# Fitting a nanobody to a Roseiflexus polymerase beta domain

A surface that mixes hydrophobic patches with charged and polar groups poses a double problem: a binder must cover the patches while replacing the hydrogen bonds that their neighbours would otherwise make with water. Here that surface belongs to the DNA polymerase beta domain protein region from Roiseflexus, and the binder is a nanobody.

Target sequence: MKWPDAQTVERALREWAQALAEQHSSVVRVGYIGSYARGDWGVGSDVDVVLIIAQSDLPFEQRAAAWDTTSLPVPVDLLVYTLDEWQNLPRDSRFAQVVEREARWVWER

Starting nanobody: QVQLQESGGGLVQAGGSLRLSCAASGSISSNYLMTWYRQAPGKQREWVATMNSRGVTFYASSVEGRFTLSRDNAKNTVYLQMNSLKPEDTAVYYCNLEQSFSFYWGQGTQVTVSS

Modelled complex:
Amino acid sequence: MKWPDAQTVERALREWAQALAEQHSSVVRVGYIGSYARGDWGVGSDVDVVLIIAQSDLPFEQRAAAWDTTSLPVPVDLLVYTLDEWQNLPRDSRFAQVVEREARWVWER
Amino acid sequence: QVQLQESGGGLVQAGGSLRLSCAASGSISSNYLMTWYRQAPGKQREWVATMNSRGVTFYASSVEGRFTLSRDNAKNTVYLQMNSLKPEDTAVYYCNLEQSFSFYWGQGTQVTVSS
């Protein structure tokens, strides 16, 4: 079975993000990082999705389960940040460096 | 490069109003987030409100209904109208701009609400 290519995954993400934002006014921005963003994906790759929402009552590690990613064609590693957390990301963190270097933004409110 | 300048802080009685301004100069992109934060002595910096480049606004629950964001695109300025002020709103207020994962901060403006 052929594994979905980057164009297929990005198109699916754009459609998913649009539908998600229409249903949830809290959605601010959607993007992705990792092997699909770099172009070095392979068979079995998941997509690392960054979702920015206005606020959340859930701790970071519990947020991903609240969002339905089952329409996407590959497994999803979903990272959900609030606006407060996004604006205060430690600039020298590995995550911030990865985002700055390779993030691709597919939807912005 | 972007520079931010806050203004409009001061001393006001409880129940009063102030309007803060955050004027941006430099290269402003078509997609940004402009955020107000505040920090009281001995406390962590607190998110107050955010406006995106399309004028969509988001508010912290502690200020919703009392504070309103607006902007003047001709002046590249975002305003924070603060009504029904309480002593617990006393803080240094900072504006922040995020664009293309670059973050710019103003110097802050003091707001003091007396009882």
């Amino acid at each position: 079975m052929k594994w979905p290519d980057a164009q297929t995954v990005e198109r699916a993400l754009r459609e998913w993000a649009q539908a998600l934002a229409e249903q949830h006014s809290s959605v601010v921005r959607v993007g992705y990082i990792g092997s699909y963003a770099r172009g070095d994906w392979g068979v079995g790759s998941d997509v690392d999705v960054v979702l920015i929402i206005a606020q959340s009552d859930l701790p970071f590690e519990q947020r991903a389960a609240a969002w339905d990613t089952t329409s996407l064609p590959v497994p999803v590693d979903l990272l959900v940040y609030t606006l407060d957390e996004w604006q205060n990301l430690p600039r020298d963190s590995r995550f911030a460096q990865v985002v700055e270097r390779e993030a691709r933004w597919v939807w912005e409110r | 490069q972007v520079q931010l300048q806050e203004s409009g802080g001061g001393l006001v009685q409880a129940g009063g109003s102030l309007r803060l301004s955050c004027a941006a100069s430099g290269s402003i992109s078509s997609n940004y987030l402009m955020t107000w934060y505040r920090q009281a002595p001995g406390k962590q910096r607190e998110w107050v409100a955010t406006m995106n480049s399309r004028g969509v606004t988001f508010y912290a629950s502690s200020v919703e209904g009392r504070f309103t964001l607006s902007r003047d695109n001709a002046k590249n300025t975002v305003y924070l109208q603060m009504n029904s002020l309480k002593p617990e709103d006393t803080a240094v207020y900072y504006c922040n701009l995020e664009q293309s994962f670059s973050f710019y901060w103003g110097q802050g403006t003091q707001v003091t609400v007396s009882s």

All structures and binding effects below are model predictions, and experiments might show something different. Numbering is sequential along each chain. Each candidate is made from, and compared with, the best design so far, called the reference. Residues belong to the nanobody unless marked as the target's.

## The region around target R29, E108 and R109

Problem: What does E98Y, an acid exchanged for an aromatic ring in CDR3, do?

Solution: It ranks far worse than the starting design. E98 forms a salt bridge with target R29, on a strand, and with tyrosine there is no reliable prediction of how the nanobody sits. Lost charge, added bulk or both may be responsible.

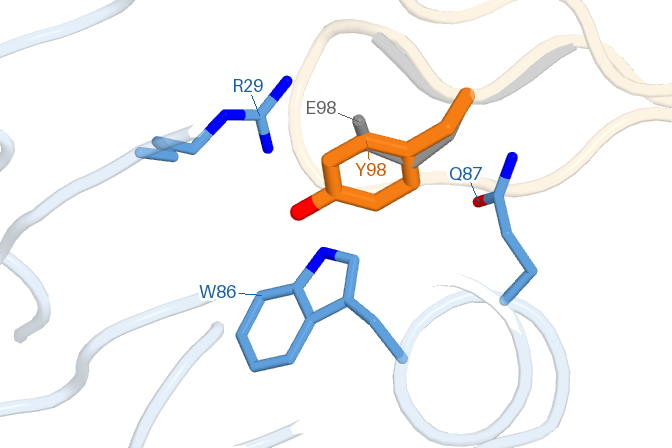
E98Y overlaid on the earlier pose, with the old side chain gray, the new one orange, and target R29, W86 and Q87 blue. Here and below, any dashes link polar atoms that lie close in one sampled model; only those that persist from model to model count as bonds in the text.

Problem: How does R54G, which removes a CDR2 side chain, fare?

Solution: It scores far below the reference. R54 rests against target R109, while the glycine variant cannot be placed with confidence. Glycine gives up that contact, but it also frees the backbone, which may loosen the loop.

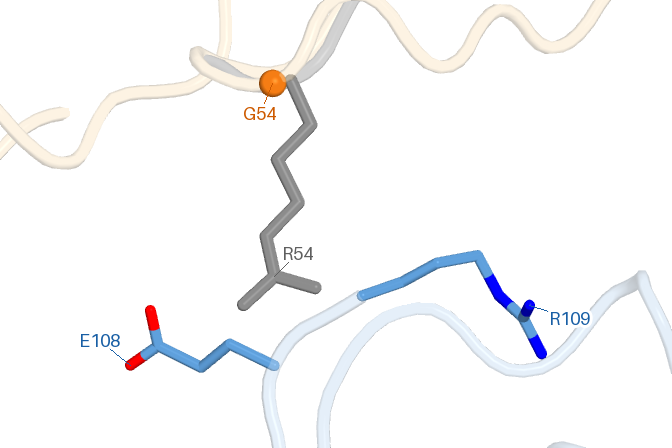
R54G beside target E108 and R109.

Problem: What follows from N31D/F58Y/F103Y, one edit in each CDR?

Solution: The candidate is expected to be a much weaker binder. In the reference, N31 grazes target E108, F58 lies against target V28, A54, L83 and R109, and F103 meets target Q87 and R91. The new arrangement is uncertain. An acid near an acid, or a buried hydroxyl, could be costly, but no edit can be singled out.

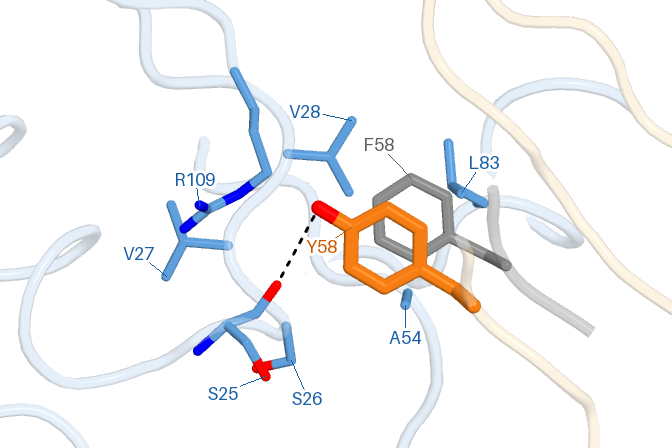
F58Y among target V28, A54, L83 and R109.

Problem: What happens with V56Y, a larger side chain in CDR2?

Solution: It scores above the reference and is carried forward. Both valine and tyrosine contact target R109, but a flat ring plausibly offers arginine a broader surface. Elsewhere, the Y59 backbone gains a hydrogen bond to target Q55, while framework R45 loses one to target N88.

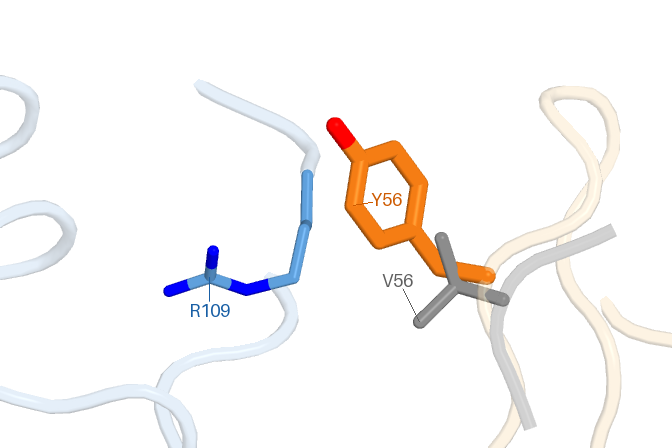
V56Y next to target R109.

Problem: How does N31S, a shorter polar side chain in CDR1, compare?

Solution: It ranks better, so the reference now holds N31S/V56Y. Where N31 had come to lean on target E108, serine makes a hydrogen bond, and R45 regains its bond to target N88. A small hydroxyl donor seems well suited to that carboxylate.

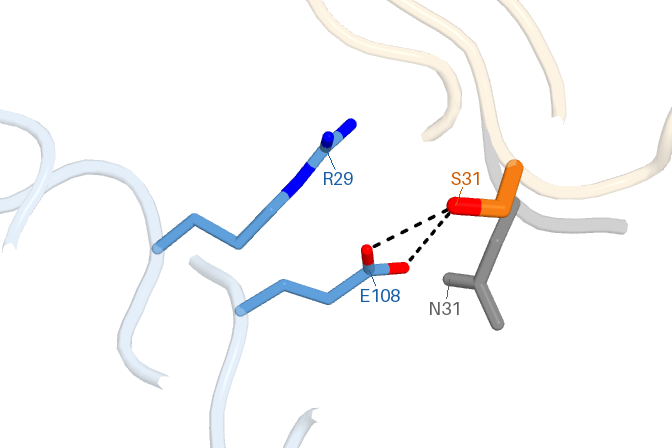
N31S with target R29 and E108.

## The loops across the target's strands and helices

Problem: What does Y56Q/F58M/F101V, replacing aromatics in CDR2 and CDR3, bring?

Solution: It is predicted to destabilize the complex greatly. Q56 only brushes target R109, and M58 keeps target V28 and R109 but loses target A54 and L83. F101 nestles among target W86, L89, R91, A96, V99 and E100, whereas valine scarcely reaches the last of these. The nanobody shifts, and S31, L33 and T35 lose contacts. Reduced packing is the likely cause, though each edit's share is unknown.

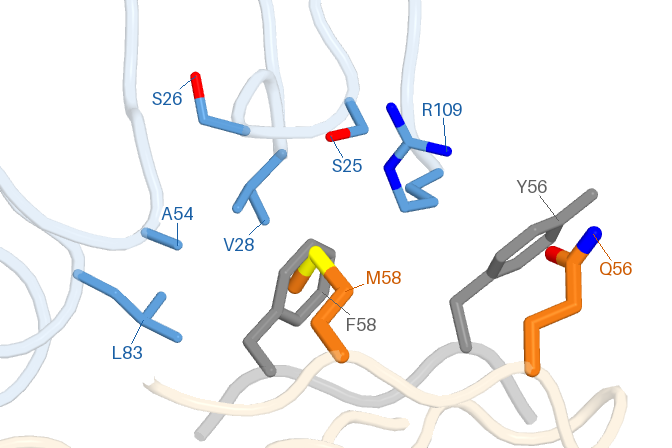
F58M and Y56Q near target V28, A54, L83 and R109.

Problem: Where does N52E, an amide changed to an acid in CDR2, rank?

Solution: It ranks far worse. N52 hydrogen-bonds to the backbone of target R109, and the variant has no dependable placement. An acid near arginine sounds attractive, but a backbone bond needs precise geometry, which the longer glutamate, lacking a donor, probably cannot supply.

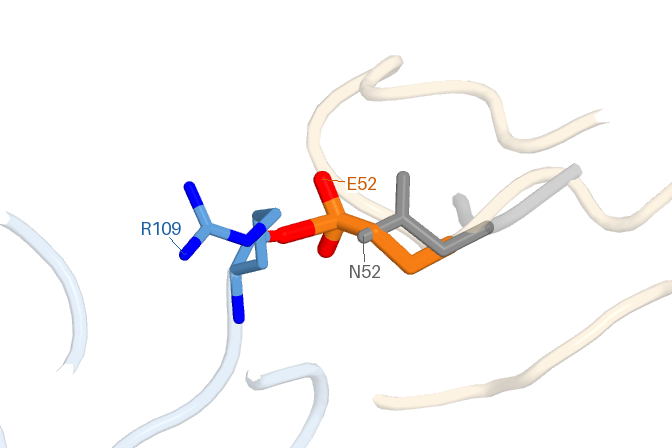
N52E beside target R109.

Problem: What comes of S31N/Y56V/T57A, spanning CDR1 and CDR2?

Solution: It is far inferior by the score. The hydrogen bond from position 31 to target E108 fades to a light touch, valine replaces the ring on target R109, and position 57 has no lasting target contact either way. Undoing both accepted edits plausibly explains the decline, although T57A may contribute.

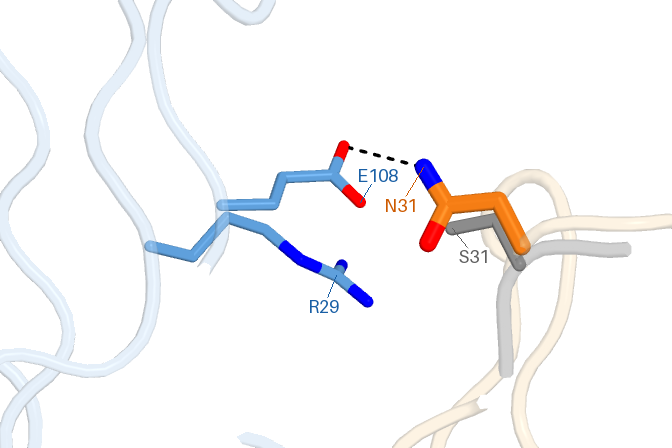
S31N with target R29 and E108.

Problem: How does E98S, a small neutral residue in CDR3, perform?

Solution: It scores far below the reference. Serine cannot make the salt bridge to target R29, and the binding arrangement becomes uncertain. Since small serine and large tyrosine both fare badly, the missing charge is a likelier explanation than crowding.

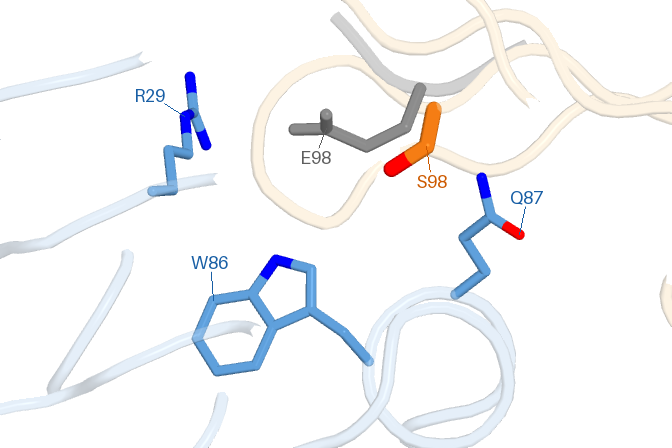
E98S near target R29, W86 and Q87.

Problem: What is the effect of S31K/Y56Q/F103Q, spread over the three CDRs?

Solution: A much weaker binder is expected. The edits replace the hydroxyl bonded to target E108, the ring on target R109, and the ring against target Q87 and R91. Lysine could in principle pair with target E108, but no trustworthy structure emerges to show this or to separate the edits.

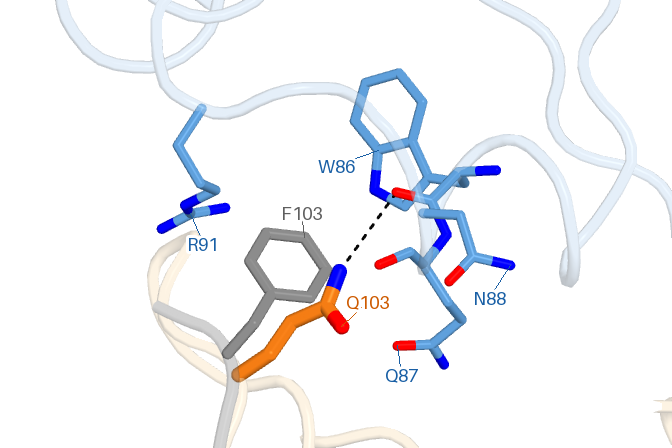
F103Q with target W86, Q87, N88 and R91.

Problem: What does S53R, adding a positive charge to CDR2, do?

Solution: It ranks far worse. S53 only skims target E108, and the arginine variant cannot be positioned reliably. So slight a contact does not explain the result; perhaps the loop lacks room for a long side chain.

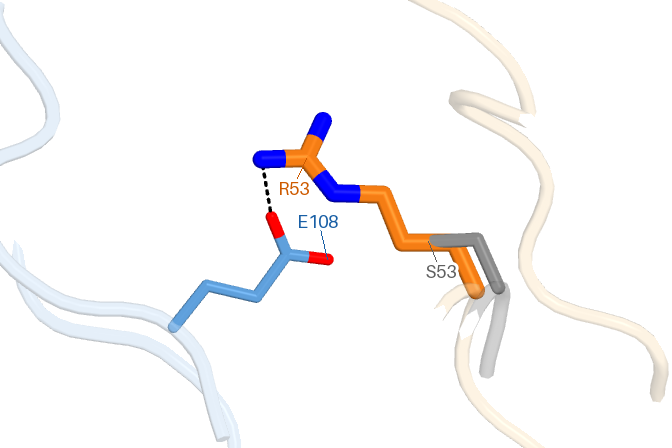
S53R beside target E108.

Problem: How does F101L, one hydrophobic residue for another in CDR3, compare?

Solution: It is predicted to destabilize the complex substantially. Leucine still touches target W86, V99 and E100, but loses target L89, A96 and R91, including the backbone hydrogen bond to that arginine. N96 also loses its bond to target Q87. Hydrophobicity alone seems insufficient: this pocket appears to need the ring's size and shape.

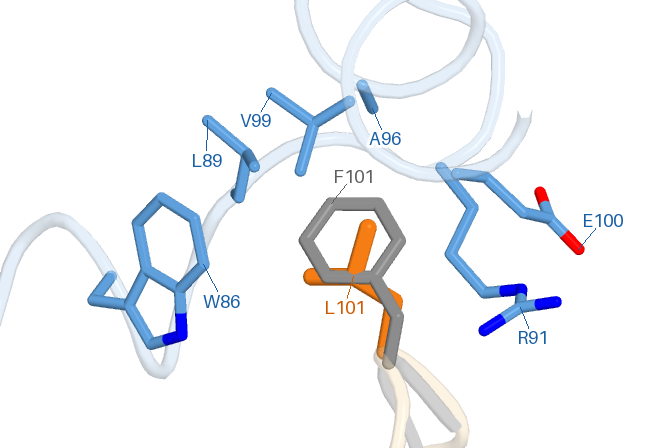
F101L among target W86, L89, R91, A96, V99 and E100.

Problem: What happens when Y56E puts an acid in CDR2?

Solution: The candidate scores far below the reference. Y56 lies against target R109, and with glutamate the prediction settles on no clear arrangement. Since valine and tyrosine both pack here, this position seems to call for contact surface more than opposite charge.

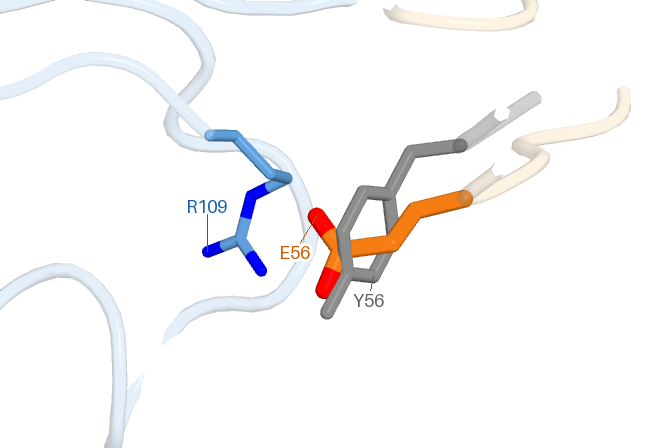
Y56E next to target R109.

## The centre of the interface and its rim

Problem: How does T50W, a bulky ring at the base of CDR2, fare?

Solution: It is far inferior by the score. T50 sits against target L83, on a helix, and the variant's position is left in doubt. Because W47 and F58 also meet that leucine in the starting design, tryptophan probably overfills the space.

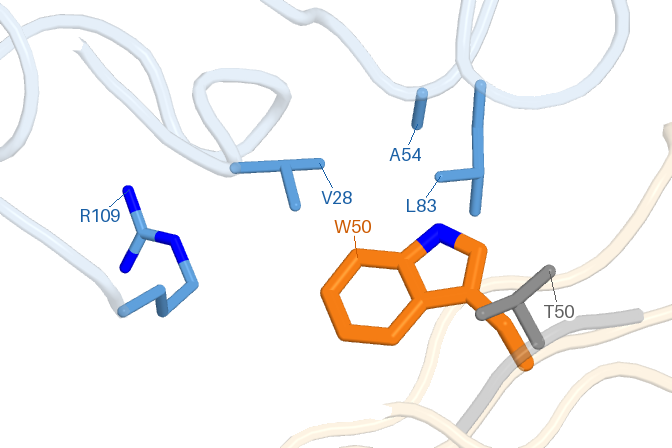
T50W near target V28, A54, L83 and R109.

Problem: And what does the same ring do in CDR1, as L33W?

Solution: It ranks about level with the reference and is not kept. Tryptophan retains leucine's contact with target R29 and adds packing and a hydrogen bond to target E108. However, the nanobody shifts: S31 loses its bond to target E108, Y37 and R45 lose theirs to target N88, and R45 approaches the like charge of target R91. Gains and losses appear to cancel.

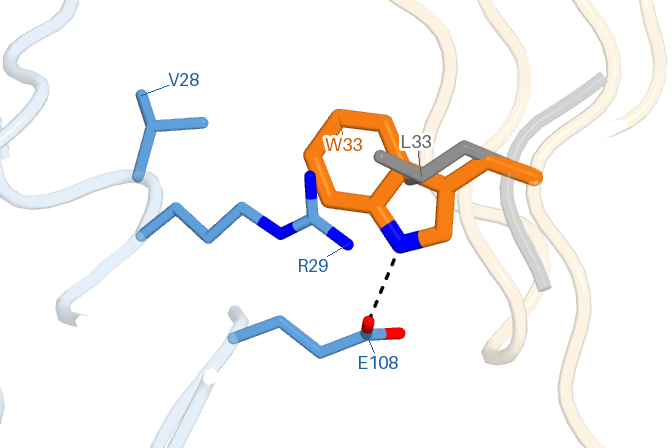
L33W with target V28, R29 and E108, the old binder overlaid on the new pose.

Problem: What results from R54E/T57A/S102D, across CDR2 and CDR3?

Solution: It is expected to be a stronger binder and becomes the reference. S102 has no stable partner, but D102 forms a salt bridge with target R91. E54 gives up the contact with target R109, and position 57 remains unengaged. In the framework, R45 gains a salt bridge to target D84, Y37 a hydrogen bond to target Q87, and W47 contact with target A54. Meanwhile S31, L33 and T35 lose interactions with target E108, R29 and Q87, respectively.

The new charge pairs may drive the gain, but no edit is isolated. Arginine at 54 is dispensable in this combination, which suggests that R54G suffers from flexibility.

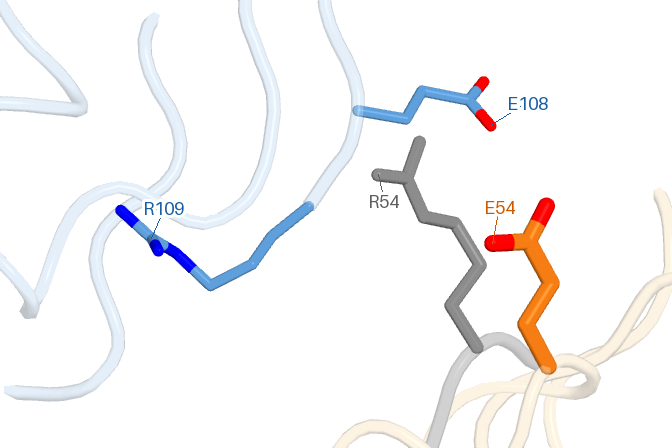
R54E beside target E108 and R109.

Problem: Where does L33Y/Y56V/F58Y, redistributing tyrosines over CDR1 and CDR2, rank?

Solution: It ranks far worse. In the reference, L33 lightly touches target V28, R29, L83 and Q87, Y56 covers target R109, and F58 meets target V28 and R109. The variant yields no credible placement. It reverses a favorable edit and repeats F58Y from another poor candidate, but the blame cannot be divided.

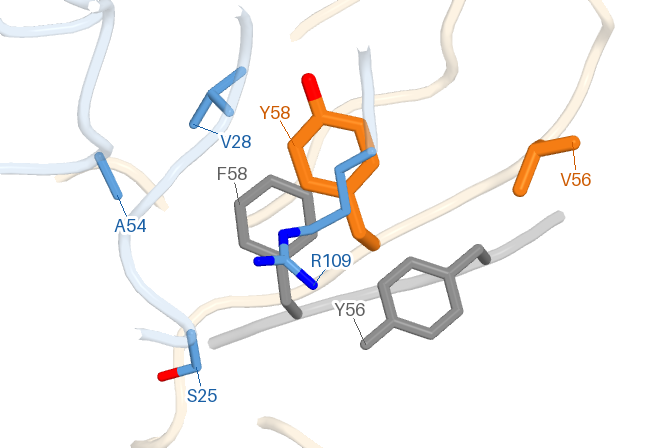
F58Y and Y56V near target S25, V28, A54 and R109.

Problem: What does N96Q, lengthening a CDR3 amide by one carbon, do?

Solution: It scores far below the reference. N96 both presses against and hydrogen-bonds to target Q87, while the glutamine variant has no well-defined fit. The functional group is unchanged, so reach is probably what matters.

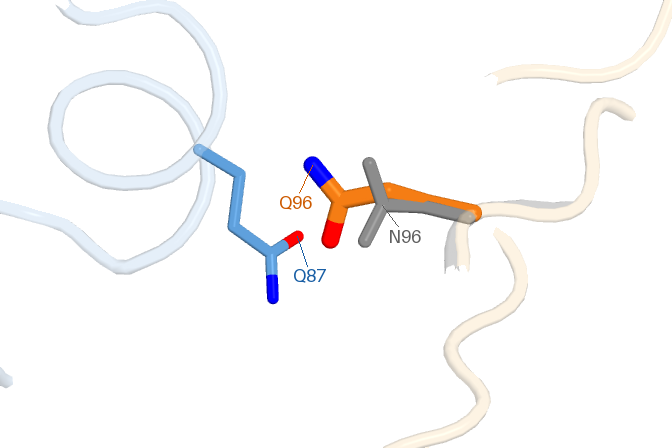
N96Q overlaid on the earlier pose, beside target Q87.

## The whole interface

The best design carries N31S/R54E/V56Y/T57A/S102D. It ranks far better than the start, and its interface is predicted with confidence.

Final nanobody: QVQLQESGGGLVQAGGSLRLSCAASGSISSSYLMTWYRQAPGKQREWVATMNSEGYAFYASSVEGRFTLSRDNAKNTVYLQMNSLKPEDTAVYYCNLEQSFDFYWGQGTQVTVSS

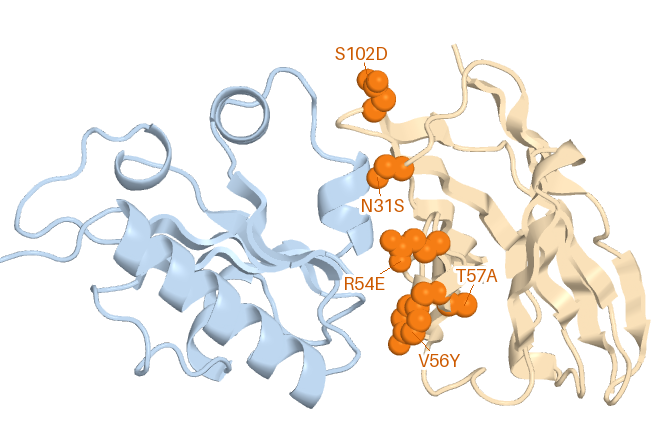
The final complex, with the target pale blue, the nanobody pale orange and the side chains that differ from the start as orange spheres.

In CDR3, the predictions favor phenylalanine at 101 to fill the pocket by target W86, an acid at 98 for target R29, and a short amide at 96 for target Q87. F103 adds packing, and D102, accepted as part of a group, pairs with target R91. In CDR2 they favor N52 bonded to the backbone of target R109, with the rings of Y56 and F58 against that residue. Framework Y37, R45, W47 and W105 complete the surface. Serine is favored at 31, although its hydrogen bond does not persist in the final model.

The predictions disfavor neutral replacements at 98, a smaller side chain at 101, extra bulk at 50, 53 or 96, glycine at 54, and glutamate at 52 or 56. A nearby opposite charge is not enough: on this target, a side chain appears to need the shape and reach that suit its position.